# Nanobody swaps against a bacterial cupin domain

The target is a bacterial Cupin type-2 domain-containing protein.

Target sequence: MFIFHKETTLEDLGNGVTRRILAHDGKMMAVEVNFEQGAIGPMHNHPHEQLTYVLSGEFEFTIGEEKHVVRAGDTLYKRPNIMHGCVCLKPGTLLDTFTPVREDFLKA

Starting nanobody, numbered sequentially along the chain: DVQLQESGGGLVQAGGSLRLSCAASGSDSKIYKMGWWRQAPGKEREFVARIDSDGDTFLADSVKGRFTISIDSAENTLALQMNRLKPEDTAVYYCFADAGKLYWGQGTQVTVSS

A model of the two together, with the target as the first chain:
Amino acid sequence: MFIFHKETTLEDLGNGVTRRILAHDGKMMAVEVNFEQGAIGPMHNHPHEQLTYVLSGEFEFTIGEEKHVVRAGDTLYKRPNIMHGCVCLKPGTLLDTFTPVREDFLKA
Amino acid sequence: DVQLQESGGGLVQAGGSLRLSCAASGSDSKIYKMGWWRQAPGKEREFVARIDSDGDTFLADSVKGRFTISIDSAENTLALQMNRLKPEDTAVYYCFADAGKLYWGQGTQVTVSS
């Protein structure tokens, strides 16, 4: 399966955050998330295992009790149900990968 | 759900000061962050400042050195002290809270006249 970026839909999530659902099939999903300065990924958890790759920008992430600043090239691993969130310090983009698929992102 | 109520907005001359307050109520949910965004007429909403539950702060570059964010834990209120105000600080100021989801106040108008 090939998913071409120009054919994906940019969703405005509000409050300085936009999202593109990328490739997803079987047990895996890739999602692009774009942030303006100060925009927040609220603290939350979910059963999905998540890997995040920072494509650009600068983010302060909280994962459980750890808080770190991350930049382009850095990766983050979020085990199932761990509390996590972020603040965008410099505008940028994250590549979020999930297993299983985030069915809640796929609305009818 | 968290309910947020701002106060302290108004009209002030350039170089003056204002103190905004935001009271949080309505939920037992943990509040992880609180802060302020603002929206000037014809512009997109922009980040101003935040404070984390552990006391760490972050301010936008445009307000560093002029604005101070704090929380009064005894009154459970967020404050934004705005000093040396400039006409470009004129905006509606919105309080926000991260409590697993983002909650927003109704906004308070700040107008800085030259």
């Amino acid at each position: 399966m090939f998913i071409f970026h120009k054919e994906t839909t940019l969703e405005d999530l509000g409050n300085g955050v936009t999202r593109r659902i990328l490739a997803h099939d079987g047990k895996m999903m890739a999602v692009e998330v774009n942030f303006e300065q100060g925009a927040i990924g609220p603290m939350h958890n979910h059963p999905h295992e998540q890997l995040t790759y920072v494509l650009s920008g600068e983010f302060e992430f909280t994962i459980g009790e750890e808080k770190h600043v991350v930049r382009a090239g850095d990766t983050l691993y979020k085990r199932p149900n761990i509390m996590h969130g972020c603040v965008c310090l410099k505008p940028g983009t994250l590549l979020d990968t999930f297993t299983p698929v985030r069915e809640d992102f796929l609305k009818a | 759900d968290v309910q947020l109520q701002e106060s302290g907005g108004g009209l002030v001359q350039a170089g003056g000061s204002l103190r905004l307050s935001c009271a949080a109520s309505g939920s037992d949910s943990k509040i992880y962050k609180m802060g302020w965004w603002r929206q000037a007429p014809g512009k997109e909403r922009e980040f101003v400042a935040r404070i984390d539950s552990d006391g760490d702060t972050f301010l936008a570059d445009s307000v560093k050195g002029r604005f101070t964010i704090s929380i009064d834990s005894a009154e459970n209120t967020l404050a934004l002290q705005m000093n040396r105000l400039k006409p470009e600080d004129t905006a509606v100021y919105y309080c926000f809270a991260d409590a697993g989801k983002l909650y927003w106040g109704q906004g308070t108008q700040v107008t800085v006249s030259s």

All structures here are computed, and every statement about binding is a prediction drawn from those models, not a measurement.

## The loops facing the target's I40, P42, M43 and V87

Trial 1 makes two swaps in the binder, K to F at position 33 and G to Y at position 100. K33, in CDR1, rests on the target's V87, while G100, in CDR3, grazes the target's P42 and M43. Together they are predicted to hurt binding, and the starting design stays. The model finds no reliable placement for the variant. Either new ring may be too bulky.

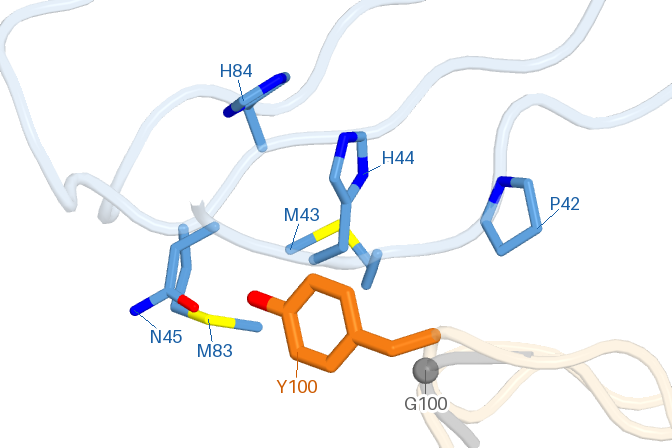
G to Y at position 100, overlaid on the earlier pose near the target's P42, M43 and M83, with the old side chain gray, the new one orange and target residues blue. Here and below, any dashes link polar atoms that lie close in one sampled model; the text follows the consensus of the predictions, so the two can differ.

Trial 2 changes F to L at position 96 and D to I at position 98, both in CDR3. F96 lies against the target's I40. D98 sits on the target's P42 and M43 and hydrogen bonds to the M43 backbone. With these swaps, the binder's predicted hold loosens, and both are dropped. No dependable pose emerges. Isoleucine's side chain cannot hydrogen bond and leucine offers less surface than phenylalanine, so either could contribute.

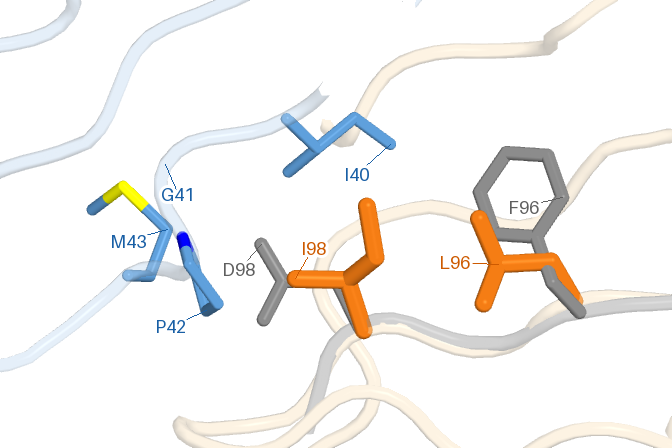
D to I at position 98 and F to L at position 96, overlaid on the earlier pose beside the target's I40 to M43.

Trial 3 pairs K to H at position 33 with F to I at position 58. K33 contacts the target's V87, and F58, in CDR2, contacts the target's L89. Predicted binding goes up, making this the best design so far. I58 touches both V87 and L89, H33 brushes the target's I40, and the binder's framework F47 gains the target's Q37. A branched hydrocarbon plausibly suits those greasy strand residues, though the two swaps cannot be credited separately.

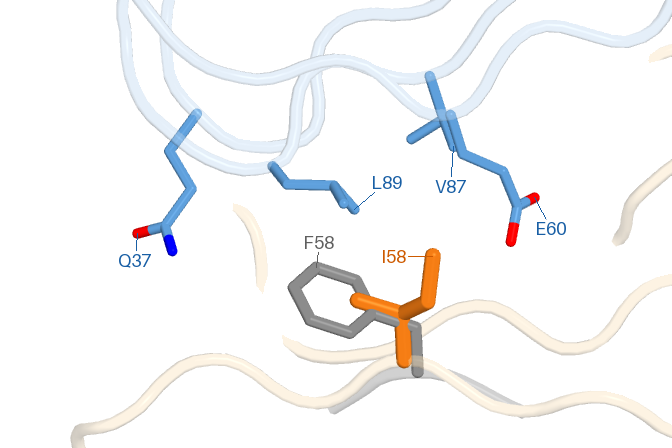
F to I at position 58, with the target's Q37, V87 and L89.

Trial 4, built on that design, tries Y to K at position 32 and D to S at position 98. Y32 leans on the target's M43, while D98 meets the target's P42 and bonds to the M43 backbone. In the model, the pair seems to hurt binding badly, and it is set aside. The binder's position becomes uncertain. Lysine may be a poor substitute for a ring against methionine, and serine may be too short to reach the backbone.

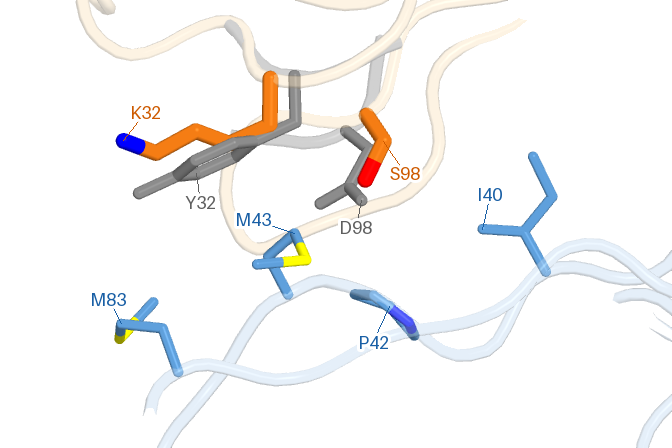
D to S at position 98 and Y to K at position 32, near the target's P42, M43 and M83.

Trial 5 brings H to V at position 33, F to T at position 96 and D to F at position 98. H33 lightly touches the target's I40, F96 packs against it, and D98 holds the target's M43 backbone. The combination is predicted to hurt binding greatly and is not kept. It yields no trustworthy pose. Less cover for I40 and a lost hydrogen bond are both possible causes.

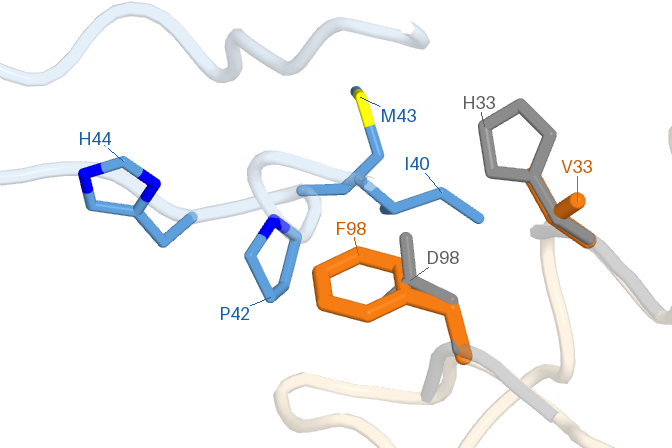
D to F at position 98 and H to V at position 33, overlaid on the earlier pose by the target's I40, P42 and M43.

## CDR2 near the target's K67, and the flanking loops

Trial 6 swaps Y to S at position 32, D to P at position 56 and K to H at position 101. Y32 contacts the target's M43, D56 forms a salt bridge with the target's K67, and K101 skims the target's P42. The modelled hold loosens sharply, so the trial 3 design stays. No binding mode is clear. Serine gives up the ring's surface and proline constrains the backbone, but the blame cannot be divided.

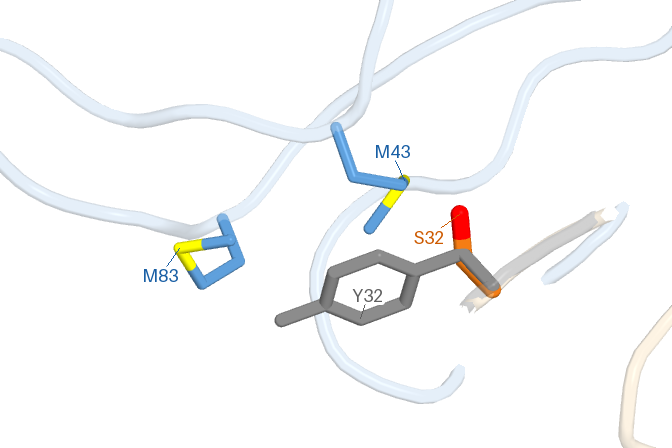
Y to S at position 32, overlaid on the earlier pose next to the target's M43 and M83.

Trial 7 introduces D to W at position 52, D to W at position 98 and G to W at position 100. D52 pairs with the target's K67 and lies near the like-charged E60 of the target. D98 and G100 face the target's P42 and M43. Computed binding goes far down, and all three are discarded. The model cannot seat the binder reliably, perhaps because three large rings crowd sites that held small residues.

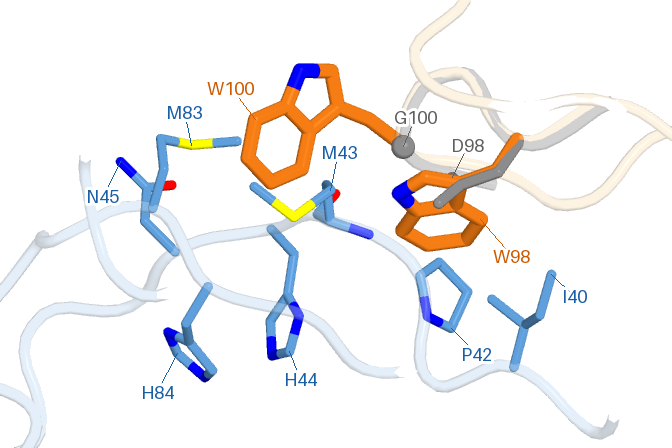
D to W at position 98 and G to W at position 100, overlaid on the earlier pose near the target's P42, M43 and M83.

Trial 8 makes one swap, D to E at position 52, the residue that bridges to the target's K67 close beside its E60. This seems to hurt predicted binding severely, and D52 is retained. There is no credible pose to inspect. The charge is unchanged, so geometry is the likely issue: an extra methylene could misalign the salt bridge or push the carboxylate toward E60.

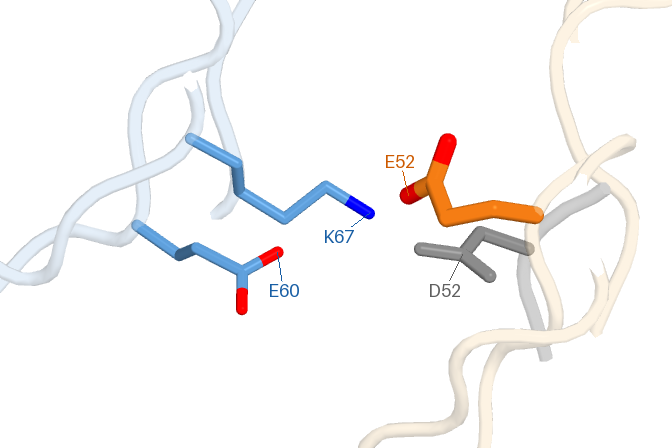
D to E at position 52, with the target's E60 and K67.

## Around the target's I40 to M43

Trial 9 combines H to Y at position 33 with D to E at position 98. H33 just reaches the target's I40, and D98 contacts the target's P42 and the M43 backbone. The pair is expected to hurt binding greatly and is not carried forward. Its placement is unresolved. Both side chains grow, and this trial alone cannot say which matters.

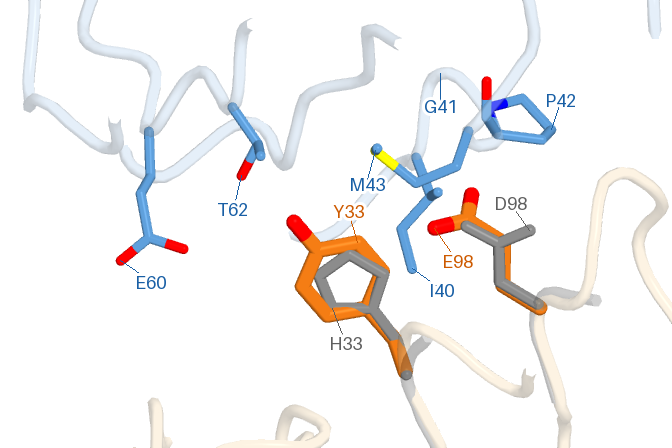
D to E at position 98 and H to Y at position 33, overlaid on the earlier pose among the target's I40, P42, M43 and E60.

Trial 10 tests H to L at position 33, D to N at position 98 and G to F at position 100. H33 borders the target's I40, D98 bonds to the target's M43 backbone, and G100 grazes that same loop. The predicted hold loosens a great deal, and the swaps are dropped. No convincing pose appears. Asparagine keeps aspartate's shape without its charge, which might matter, but so might either hydrophobic swap.

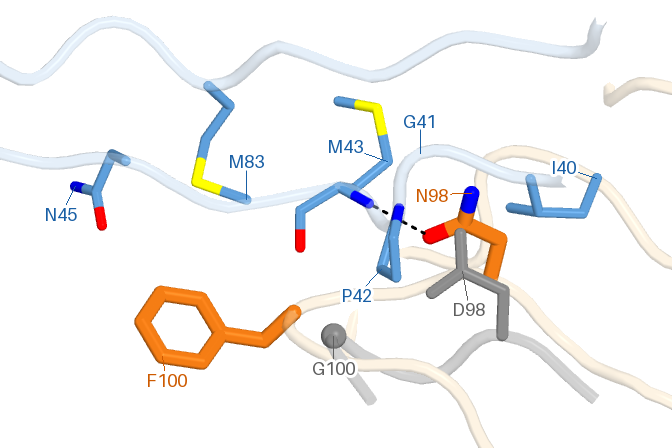
D to N at position 98 and G to F at position 100, near the target's I40, P42 and M43.

Trial 11 changes only F to H at position 96, where the ring presses on the target's I40. Predicted binding drops steeply, so F96 stays. The model no longer settles on an arrangement. Histidine is smaller and more polar, which suggests that I40 needs a broad nonpolar partner. The earlier losses with leucine and threonine fit that reading, although they came with other swaps.

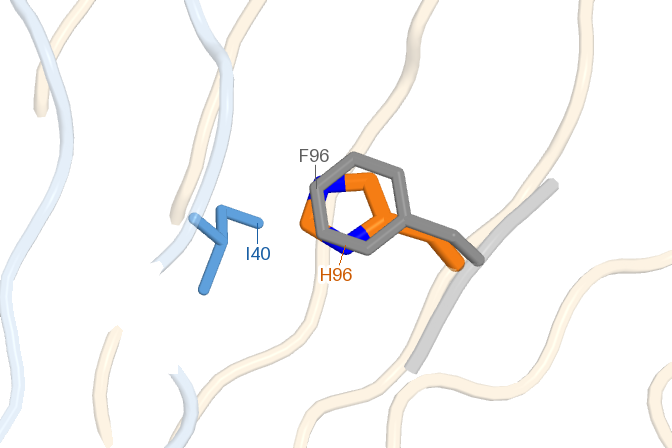
F to H at position 96, facing the target's I40.

Trial 12 takes D to F at position 54 and L to G at position 102. D54 makes a salt bridge with the target's K67, and L102 spans the target's N15, I40 and P42. These seem to hurt modelled binding heavily, and neither is kept. The pose is undetermined. Glycine removes all side-chain packing at position 102 and may slacken CDR3, though F54 could also contribute.

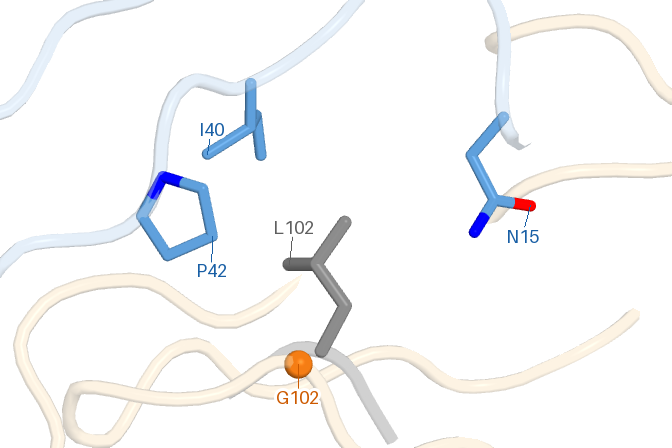
L to G at position 102, with the target's N15, I40 and P42.

Trial 13 takes up D to E at position 98 alone. D98 rests on the target's P42 and hydrogen bonds to its M43 backbone. The swap is predicted to help binding greatly, and this becomes the best design so far. E98 keeps both contacts and adds the target's I40, against which the binder's H33 now packs too. The binder's W37 loses the target's A39, and its L102 loses P42. The longer chain probably supplies packing while preserving the hydrogen bond. Trial 9 differs from this design only by Y33, which points to tyrosine as the problem there.

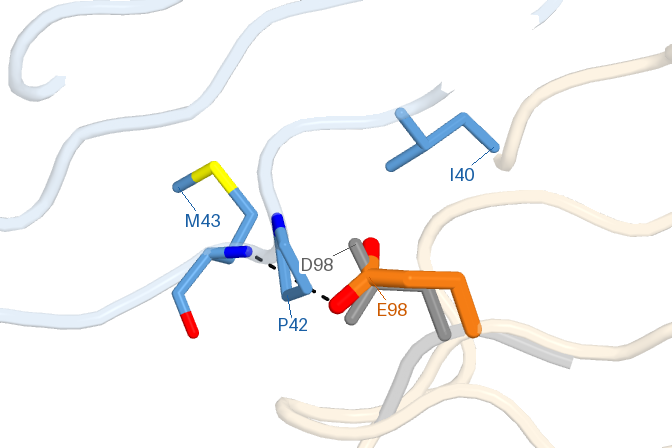
D to E at position 98, beside the target's I40, P42 and M43.

## Positions 54 and 58, with the CDR3 edge

Trial 14, made on the E98 design, tries D to W at position 54 and G to I at position 100. D54 pairs with the target's K67, and G100 sits at the edge of the target's P42 and M43. The expected hold loosens sharply, and both are left behind. The model offers no firm placement. Position 100 may have little room, or tryptophan may fit poorly beside K67.

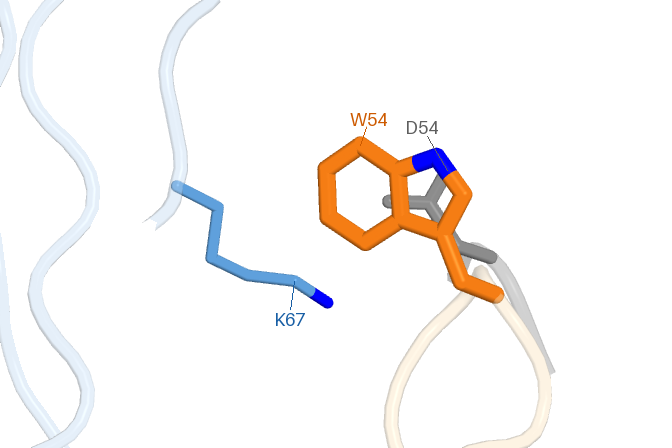
D to W at position 54, near the target's K67.

Trial 15 swaps D to R at position 54, I to F at position 58 and L to M at position 102. D54 bridges to the target's K67, I58 touches the target's V87 and L89, and L102 now contacts only the target's N15. Predicted binding goes up, and all three enter the best design so far. The restored F58 meets the target's Q37 and L89, while M102 reaches N15 and the target's I40. R54 and the binder's R50 both lie near the like-charged K67, though the binder's D56 is no longer close to the target's E60. Added packing may outweigh the lost salt bridge, and nothing shows that arginine itself helps.

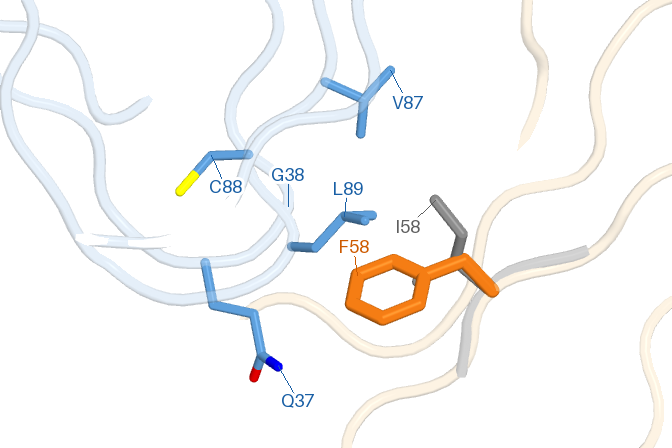
I to F at position 58, with the target's Q37, V87 and L89.

Trial 16 makes F to L at position 58 and G to R at position 100. F58 covers the target's Q37 and L89, and G100 lightly meets the target's P42 and M43. The pair seems to hurt predicted binding badly, so the trial 15 design stands. L58 keeps only L89, while R100 hydrogen bonds to the target's N45 and packs against its M83. The binder's M102 trades the target's N15 for P42, and its W37 regains the target's A39. These mixed contact changes do not explain so large a drop.

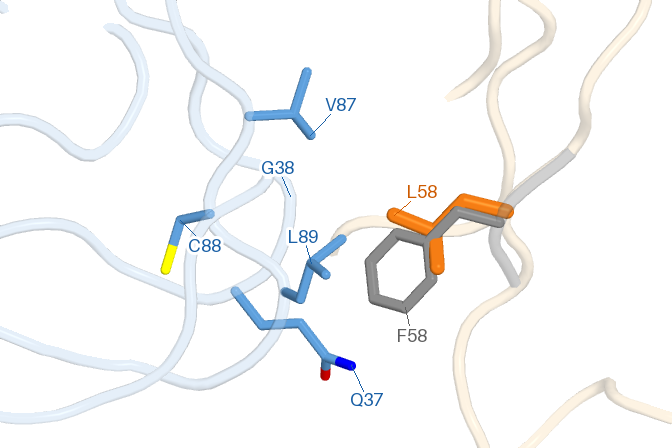
F to L at position 58, with the target's Q37, V87 and L89.

## The whole interface

The best design overall comes from trial 15. It carries H33, R54, E98 and M102, with position 58 back at its original F. Its modelled interface is confident, and it is predicted to bind far better than the starting nanobody.

Final sequence: DVQLQESGGGLVQAGGSLRLSCAASGSDSKIYHMGWWRQAPGKEREFVARIDSRGDTFLADSVKGRFTISIDSAENTLALQMNRLKPEDTAVYYCFAEAGKMYWGQGTQVTVSS

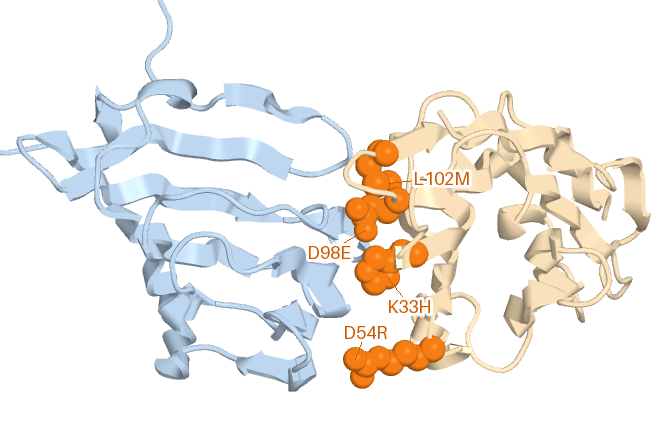
The final complex, with the target pale blue, the binder pale orange and side chains that differ from the start as orange spheres.

The predictions favor a binder that surrounds the target's I40, here with H33, F96, E98 and M102. The firmest evidence comes from single swaps. Position 96 favors nonpolar phenylalanine over histidine. Position 98 favors glutamate, long enough to pack on the target's I40 and P42 while bonding to its M43 backbone. Position 52 favors the shorter aspartate for its salt bridge to the target's K67.

Around that core, the binder's Y32 covers the target's M43, R50 pairs with the target's E60, and F47 and F58 lie against the target's Q37, with F58 also on its L89. Isoleucine at position 58 appears workable too, and the salt bridge from position 54 seems dispensable. Framework W37 and W104 meet the target's G38 and N15 respectively, but were never varied.

The predictions argue against tyrosine at position 33 alongside E98. More tentatively, since these swaps never came alone, they discourage replacing Y32, putting large rings at position 54, removing the side chain at position 102 or adding bulk at G100.